The surface this antibody covers belongs to a cyclic nucleotide-binding domain-containing protein from Zhenpiania hominis, and it is a mixed one. Acidic side chains, a lysine and a run of nonpolar and aromatic residues lie close together, so a binder here has to handle both charge and grease. Everything said below about structures and about binding comes from computation; none of it has been measured.

Target sequence: MKKFTLLDYVLFNGIPKEDMEMLLACIGAKIKFYKEKDDLTELLQNGQYCFLLLSGKIRMTMPNGNVRLLKENSFFGSVVFSEIVPEAAKSATYQAETLVTILVMDHEGIANPCWFSCFFHHRLRENAERLYWQG

Starting antibody, heavy chain variable domain then light: VH: EVKLVESGGGLVQPGGSLRLSCATSGFTFSDYLMAWVRQPPGKALEWLAFIAIPRYGDTTDYSASVKGRFTISRDNSQSILYLQMNTLRAEDSATYYCARLDFLLFAFDYWGQGTLVTVSA VL: QVLMTQTPLSLPVSLGDQASISCRSSQSLRRKSNLYLLEWYLQKPGQSPKLLIYKASNRASGVPDRFSGSGSGTDFTLKISRVEAEDLGVYYCFQNYSPPFTFGGGTKLEIK

The two are predicted to dock like this:
Amino acid sequence: MKKFTLLDYVLFNGIPKEDMEMLLACIGAKIKFYKEKDDLTELLQNGQYCFLLLSGKIRMTMPNGNVRLLKENSFFGSVVFSEIVPEAAKSATYQAETLVTILVMDHEGIANPCWFSCFFHHRLRENAERLYWQG
Amino acid sequence: EVKLVESGGGLVQPGGSLRLSCATSGFTFSDYLMAWVRQPPGKALEWLAFIAIPRYGDTTDYSASVKGRFTISRDNSQSILYLQMNTLRAEDSATYYCARLDFLLFAFDYWGQGTLVTVSA
Amino acid sequence: QVLMTQTPLSLPVSLGDQASISCRSSQSLRRKSNLYLLEWYLQKPGQSPKLLIYKASNRASGVPDRFSGSGSGTDFTLKISRVEAEDLGVYYCFQNYSPPFTFGGGTKLEIK
Repeated sequence: MKKFTLLDYVLFNGIPKEDMEMLLACIGAKIKFYKEKDDLTELLQNGQYCFLLLSGKIRMTMPNGNVRLLKENSFFGSVVFSEIVPEAAKSATYQAETLVTILVMDHEGIANPCWFSCFFHHRLRENAERLYWQG
Repeated sequence: EVKLVESGGGLVQPGGSLRLSCATSGFTFSDYLMAWVRQPPGKALEWLAFIAIPRYGDTTDYSASVKGRFTISRDNSQSILYLQMNTLRAEDSATYYCARLDFLLFAFDYWGQGTLVTVSA
Repeated sequence: QVLMTQTPLSLPVSLGDQASISCRSSQSLRRKSNLYLLEWYLQKPGQSPKLLIYKASNRASGVPDRFSGSGSGTDFTLKISRVEAEDLGVYYCFQNYSPPFTFGGGTKLEIK
């Protein structure tokens, strides 16, 4: 079983190790595991969450039949369904292509700090915006 | 055992200055935000200032009632919190408490016993 | 600046009664759906304040379960299901949502 060090992921760049426990609690972070061929559509279409793919691949199928593989370090979720995402992506289906490990986070925790915004939350928000635009 | 002990209170004339200290022990001081809170005799608690931790540049903020007159600071090597109070006024008379902010609770989980400041002609 | 209004200012009770203390903020204290930055402190006579409730509804370590906090947005309540003698003192609500941080005016819980 692979041990995950979340500090290896770009979303957490520049976050001090000492602050990670509090940050993860603040954003409601939970690790979820899925088997190959599991249907992830209900989860990944839930606008209350954002997702970071920690390992494995997820098949995203658009209504027009186009397929995109989401891979390790992909950041996606309700922000993906924002005004800048094509309407067709809001109707996409998702299936685990392999064994999948996902970090599930509260969208509101990414969007708003748990305490006023002078610490690690600014860095997290900056990383999330950068990843979202790139992928 | 977490301990916070304030000192440096006393009688001072209007326009005078005092420096309060809060000696801490039983925890890693540099990992915690710290604050000062005061209570005039028979009145409500009033938050005055906080100071963040070294890895975030020891940033500070103040209530409007003391901004420009009071300065919060910390000596992380000695685990001591300070409040420099300048241009003291009669309305600054109060018991002054230091408090530790717990980052997981987002709350003041430990308080000192308080030190009394009396500003009187 | 967030104004915190507590009612009542004084609450006389008999031992064993239920007590209810209200705190209203001038703006929402909500950070997210389940996070409100509102605390309750008890100051017993001659003592420093002690944390009772954090994040609106969570009891601090060592606080009896007869204390409960509730509310959302701008309206918050502290309840004591069966008042005991050690519960007497002044209760303060506090917001640490936005600087400058502010306390309510206090509610004195006292015996009839």

On the target, the patch draws on helical residues such as Glu18, Asp19, Glu21, Met22, Ala25 and Cys26, on Lys30 and Asp106 in strands, and on a loop running from Asn112 through Trp115 to Phe116. Residues in each chain are counted straight along the sequence shown, not by an antibody numbering scheme. The parent sequence always means the best design so far, and each candidate is a set of swaps made on it. For the starting antibody the modelling does not settle on a trustworthy placement, so contacts can say little about the earliest comparisons.

The first candidate carries light S33E, in the first light-chain loop, CDR-L1. It is predicted to bind worse than the parent sequence, which stays as it is. The swap replaces a small, neutral side chain with a longer, negatively charged one. Neither version has a reliable placement on the target, so the contacts offer no explanation.

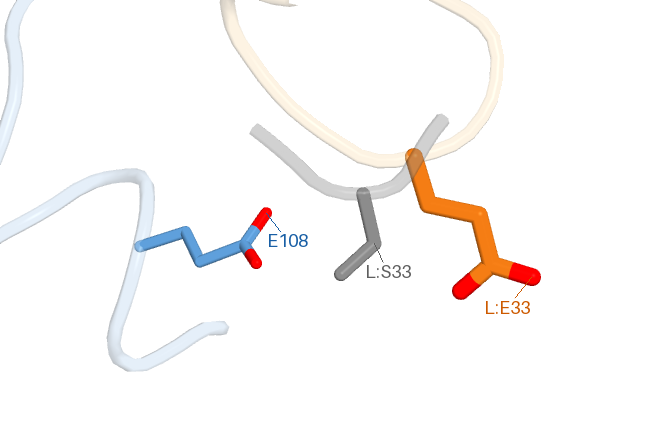
Close-up of light S33E with the target's Glu108 drawn; the old side chain is gray, the new one orange and the target residue blue. Each close-up shows one of several predicted models, with close polar atoms joined by dashes; some don't hold up in repeat predictions, and the text doesn't count them.

Next come three swaps together: heavy F106D in CDR-H3, light L35A in CDR-L1 and light F101Y in CDR-L3. The candidate comes out behind in the prediction, and the parent sequence is kept. Heavy Phe106 gives up an aromatic ring for a negative charge, light Leu35 is cut down to a methyl group, and light Phe101 gains a hydroxyl. Burying a charge among nonpolar side chains is usually costly, which may count against Asp106, but with no dependable contacts and three simultaneous changes the blame cannot be assigned.

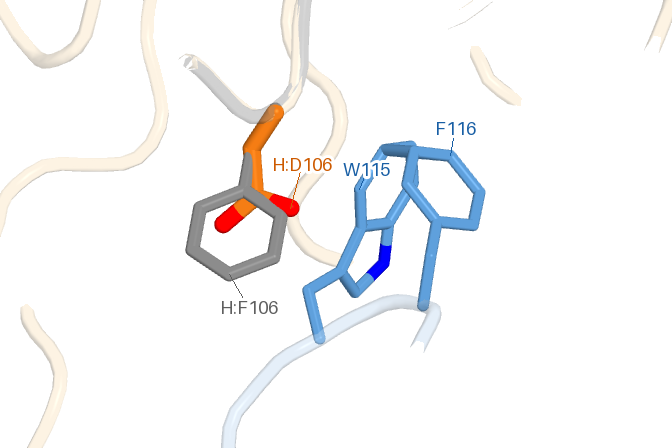
Close-up of heavy F106D, with the old binder laid onto the new pose and the target's Trp115 and Phe116 drawn.

A pair of heavy-chain swaps follows, Y56K in CDR-H2 and F106M in CDR-H3. Together they are predicted to impair binding, so neither is carried forward. The first trades an aromatic side chain for a positively charged one; the second keeps position 106 nonpolar but makes it flexible. Again there is no firm set of contacts before or after, and the reason stays open.

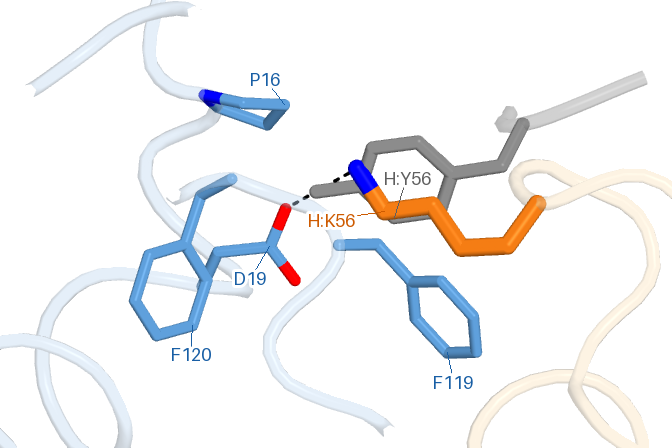
Close-up of heavy Y56K with the target's Pro16, Asp19, Phe119 and Phe120 drawn.

Another candidate takes heavy Y56K once more, now with light K32N and light N34D in CDR-L1. Computed binding goes up, and all three swaps enter the parent sequence. The model now shows clear contacts. Heavy Lys56 forms a salt bridge with the target's Asp19 and lies against its Phe119. The side chain of light Asn32 hydrogen-bonds to the target's backbone at Ala25 and Cys26 and rests against Gly28 and Asp106. Light Asp34 forms a salt bridge with the target's Lys30. Opposite charges now meet at two places, which probably helps, though the three swaps arrive together and their shares cannot be separated.

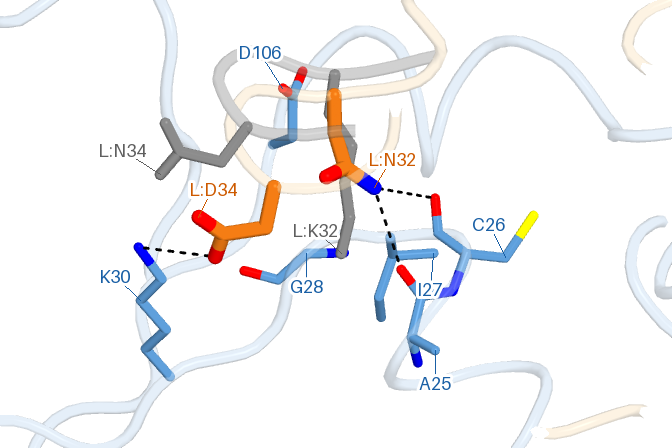
Close-up of light K32N and N34D, with the old binder laid onto the new pose and the target's Ala25, Cys26, Ile27, Gly28, Lys30 and Asp106 drawn.

The parent sequence is then given heavy L101R in CDR-H3 with light N32V and light L37F in CDR-L1. This candidate is predicted to bind far worse, and it is dropped. In the parent, heavy Leu101 sits against the target's Trp115, light Leu37 against its Phe116, and light Asn32 holds the backbone at Ala25 and Cys26. The candidate has no trustworthy placement in which to see what replaces them. A valine side chain cannot make the hydrogen bonds that asparagine makes, and arginine brings charge to a greasy contact; either could contribute, but the trio does not say which matters most.

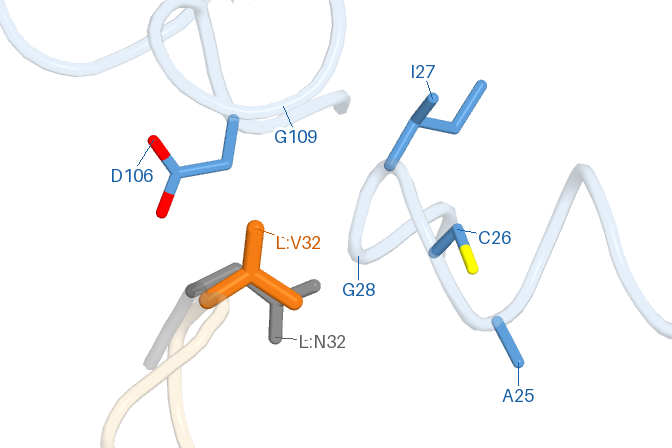
Close-up of light N32V with the target's Ala25, Cys26, Ile27, Gly28, Asp106 and Gly109 drawn.

Heavy A52E, in CDR-H2, and light N32Y, in CDR-L1, are tried as a pair. Their combined effect is predicted to be strongly harmful, and the parent sequence stands. Heavy Ala52 has no lasting contact with the target to lose. Light Asn32 does: its hydrogen bonds to the backbone of Ala25 and Cys26, and its contact with Gly28 and Asp106. Tyrosine is much bulkier than asparagine and may not fit the same spot, although the new glutamate could equally be at fault.

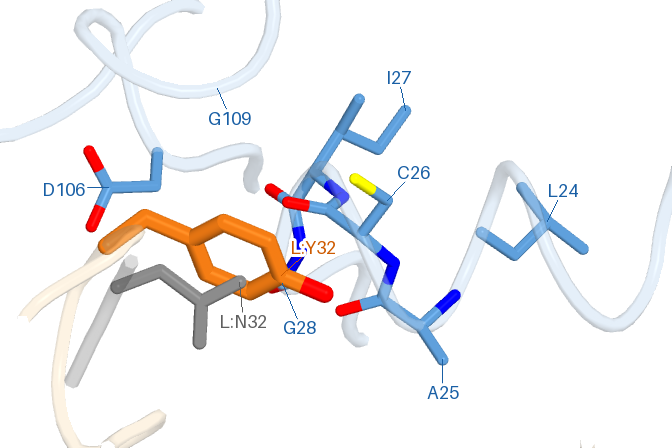
Close-up of light N32Y, with the variant laid onto the earlier design's pose and the target's Leu24, Ala25, Cys26, Ile27, Gly28, Asp106 and Gly109 drawn.

A single swap comes next, heavy R55V in CDR-H2. It is predicted to bind far worse, and arginine stays. In the parent sequence, heavy Arg55 forms a salt bridge with the target's Asp19 and also lies along Glu18. Valine has no charge to offer these two acidic residues, which is the likely reason for the loss. Because nothing else changes, the predicted penalty belongs to this position alone.

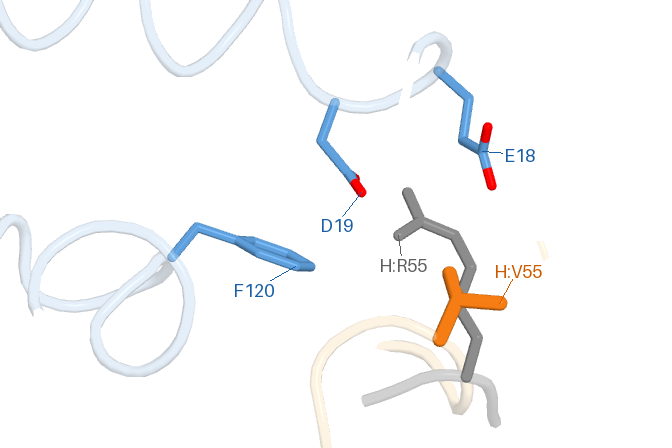
Close-up of heavy R55V with the target's Glu18, Asp19 and Phe120 drawn.

The following candidate combines heavy L33I in CDR-H1 with light L35Q and light L37I in CDR-L1. It comes out far behind in the prediction, and none of the three is kept. Heavy Leu33 rests on the target's Trp115 and light Leu37 on its Phe116, while light Leu35 only grazes Ala25 and Cys26. Isoleucine is as nonpolar as leucine but branches differently, and glutamine puts a polar group where a greasy one was. Either a poorer fit or the added polarity could be responsible; the group does not tell them apart.

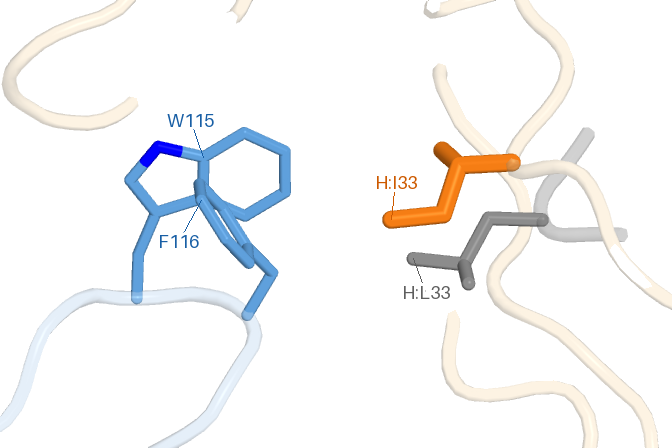
Close-up of heavy L33I with the target's Trp115 and Phe116 drawn.

Light S33E now returns, by itself, on a parent sequence that already holds heavy Lys56, light Asn32 and light Asp34. This time it is predicted to improve binding, and it is carried forward. Before the swap, light Ser33 offers only a backbone hydrogen bond to the target's Asp106. Afterwards, light Glu33 lies against Lys30 and forms a salt bridge with it. There is a price: light Arg30 gives up its salt bridge with Asp106, and light Asn32 loses its hydrogen bond to the backbone of Cys26 and its contact with Asp106. The new pairing of opposite charges may outweigh those losses. The same swap scored poorly in the starting antibody, so its value seems to depend on its surroundings, though the contacts cannot show how.

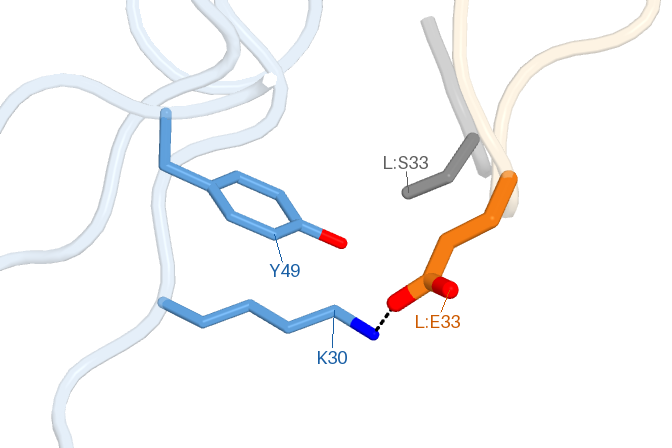
Close-up of light S33E with the target's Lys30 and Tyr49 drawn.

Three more swaps go in together: heavy F50L in CDR-H2, light L35A in CDR-L1 and light Y97D in CDR-L3. Computed binding goes down by a wide margin, and the parent sequence is unchanged. Heavy Phe50 sits squarely against the target's Trp115, light Tyr97 brushes the same tryptophan, and light Leu35 has light contact with Ala25, Cys26 and Phe116. All three swaps remove nonpolar or aromatic surface, and Asp97 adds a charge beside it, so a weakened greasy contact is a reasonable guess. No single swap can be held responsible.

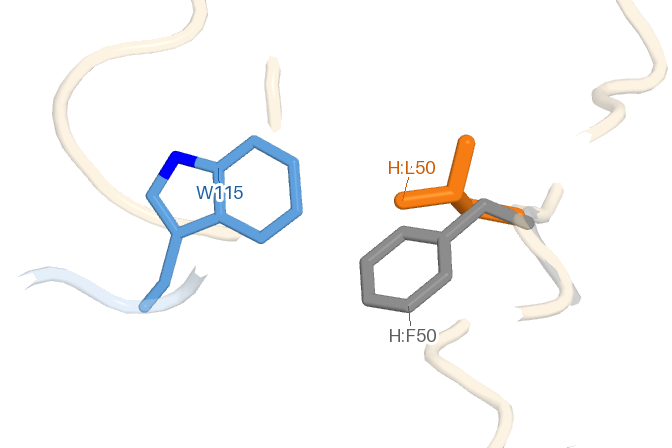
Close-up of heavy F50L, with the variant laid onto the earlier design's pose and the target's Trp115 drawn.

Heavy L101F in CDR-H3 is joined by light L29V in CDR-L1 and light F101L in CDR-L3. The trio is predicted to be helpful, and it joins the parent sequence. Heavy Leu101 touches only the target's Trp115, whereas heavy Phe101 reaches both Trp115 and Phe116. Light Leu101 keeps the contact with Trp115 that phenylalanine made, and light position 29 has no steady contact either way. Light Glu33 no longer lies along Lys30. The broader aromatic contact from heavy Phe101 is the most visible gain, but the credit remains shared.

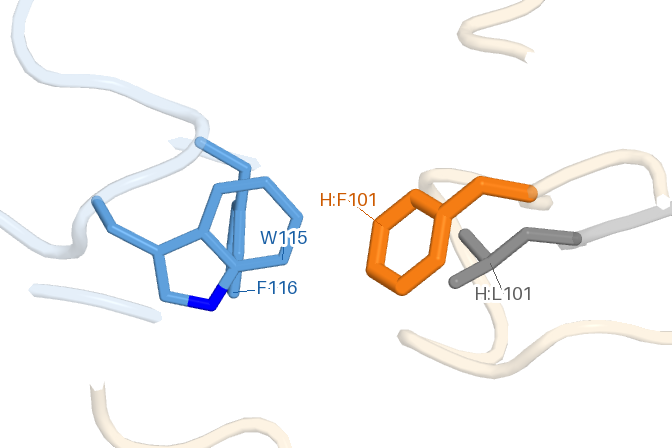
Close-up of heavy L101F with the target's Trp115 and Phe116 drawn.

Heavy K56R, in CDR-H2, is tested alone. It is predicted to be harmless, with binding about level with the parent sequence, and lysine is retained. Heavy Lys56 has a salt bridge with the target's Asp19, a side-chain hydrogen bond to the backbone of Phe116, and contact with Phe119 and Phe120. Arginine keeps all of these and adds Met22, while light Glu33 settles against Lys30 again. Both side chains carry a positive charge, which probably explains why they are so nearly interchangeable; the extra contacts bring no clear predicted benefit.

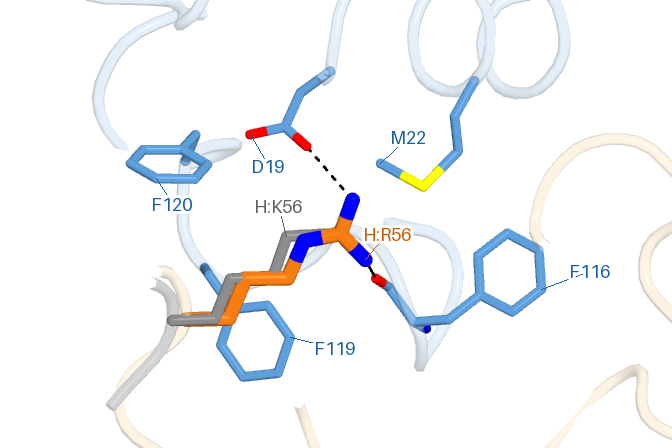
Close-up of heavy K56R with the target's Asp19, Met22, Phe116, Phe119 and Phe120 drawn.

The next candidate pairs heavy F106M, in CDR-H3, with light P99L, in CDR-L3. It comes out ahead in the prediction, and both swaps are carried forward. Heavy Phe106 touches the target's Met22, Ala25 and Phe116; methionine keeps Met22 and Phe116 but lets go of Ala25. On the light chain, leucine sits against Trp115 just as proline does. Both positions stay nonpolar, which suits their neighbors, yet the contacts do not show where the improvement comes from. Heavy F106M was also part of a losing pair in the starting antibody, another sign that the background matters.

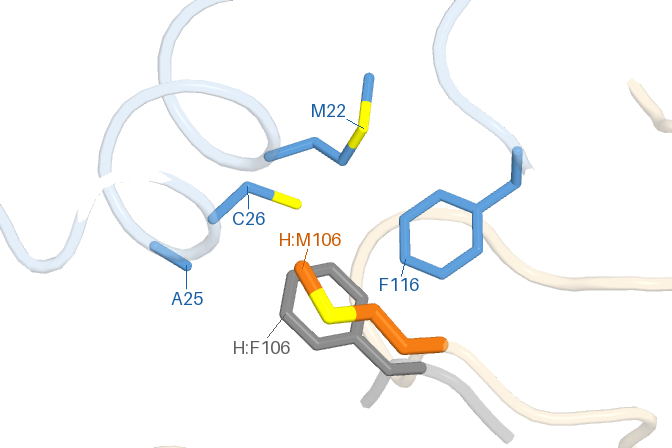
Close-up of heavy F106M with the target's Met22, Ala25, Cys26 and Phe116 drawn.

Heavy A52N, in CDR-H2, is then made alone. The prediction puts it roughly level with the parent sequence, and alanine remains. Alanine has no lasting contact here, while the asparagine side chain hydrogen-bonds to the target's backbone at Phe116. At the same time, light Leu37 loses its contact with Phe116. One gain set against one loss may explain the near tie.

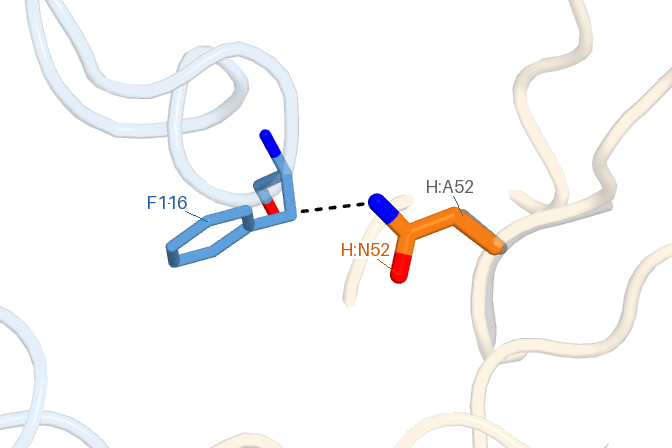
Close-up of heavy A52N with the target's Phe116 drawn.

The best design overall is therefore the parent sequence that already holds heavy F106M and light P99L. It is predicted to bind far better than the starting antibody, with moderate confidence in its modelled interface.

Best design, heavy chain variable domain then light: VH: EVKLVESGGGLVQPGGSLRLSCATSGFTFSDYLMAWVRQPPGKALEWLAFIAIPRKGDTTDYSASVKGRFTISRDNSQSILYLQMNTLRAEDSATYYCARFDFLLMAFDYWGQGTLVTVSA VL: QVLMTQTPLSLPVSLGDQASISCRSSQSVRRNEDLYLLEWYLQKPGQSPKLLIYKASNRASGVPDRFSGSGSGTDFTLKISRVEAEDLGVYYCFQNYSLPLTFGGGTKLEIK

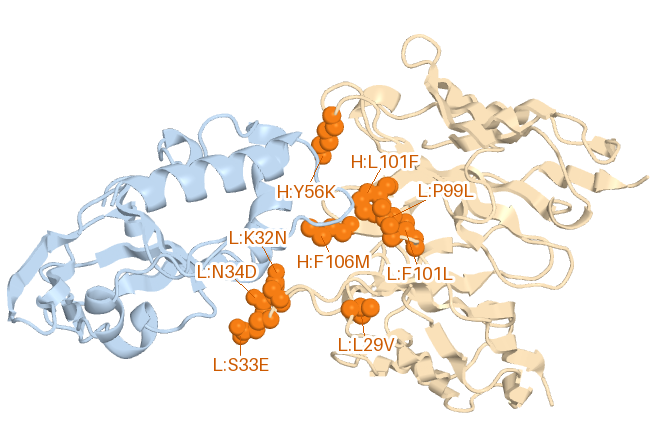
The whole final complex, with the target pale blue, the binder pale orange and the side chains that differ from the start shown as orange spheres.

What the predictions favor on this target is a greasy center with charges matched around it. The target's Trp115 and Phe116 want nonpolar or aromatic partners: heavy Leu33, Phe50, Phe101, Phe103 and Met106, and light Leu37, Leu99 and Leu101. Polar or charged swaps at heavy 101 and 106 appear only in losing groups, so avoiding them is sensible but not proven. Even nonpolar replacements at heavy 33 and 50 and light 37 occur in groups that fare far worse, so shape may matter as well as greasiness.

The target's acidic Glu18 and Asp19 call for positive charge. Heavy Arg55 has the clearest support, since losing it alone is predicted to be very costly, and heavy 56 accepts lysine or arginine equally well. The target's Lys30 calls for negative charge, supplied by light Glu33 and Asp34; the glutamate helps in the improved background but not in the original one. Light Asn32 suits the exposed backbone at Ala25, and both its valine and tyrosine replacements sit in strongly losing groups. Light Arg31, never varied, also reaches backbone, at Cys26, Gly109, Asn112 and Pro113, and seems worth keeping. Heavy 52 tolerates alanine or asparagine, while glutamate there is doubtful. Above all, a swap should be judged again when its surroundings change, because two that lose early are later found in improved designs.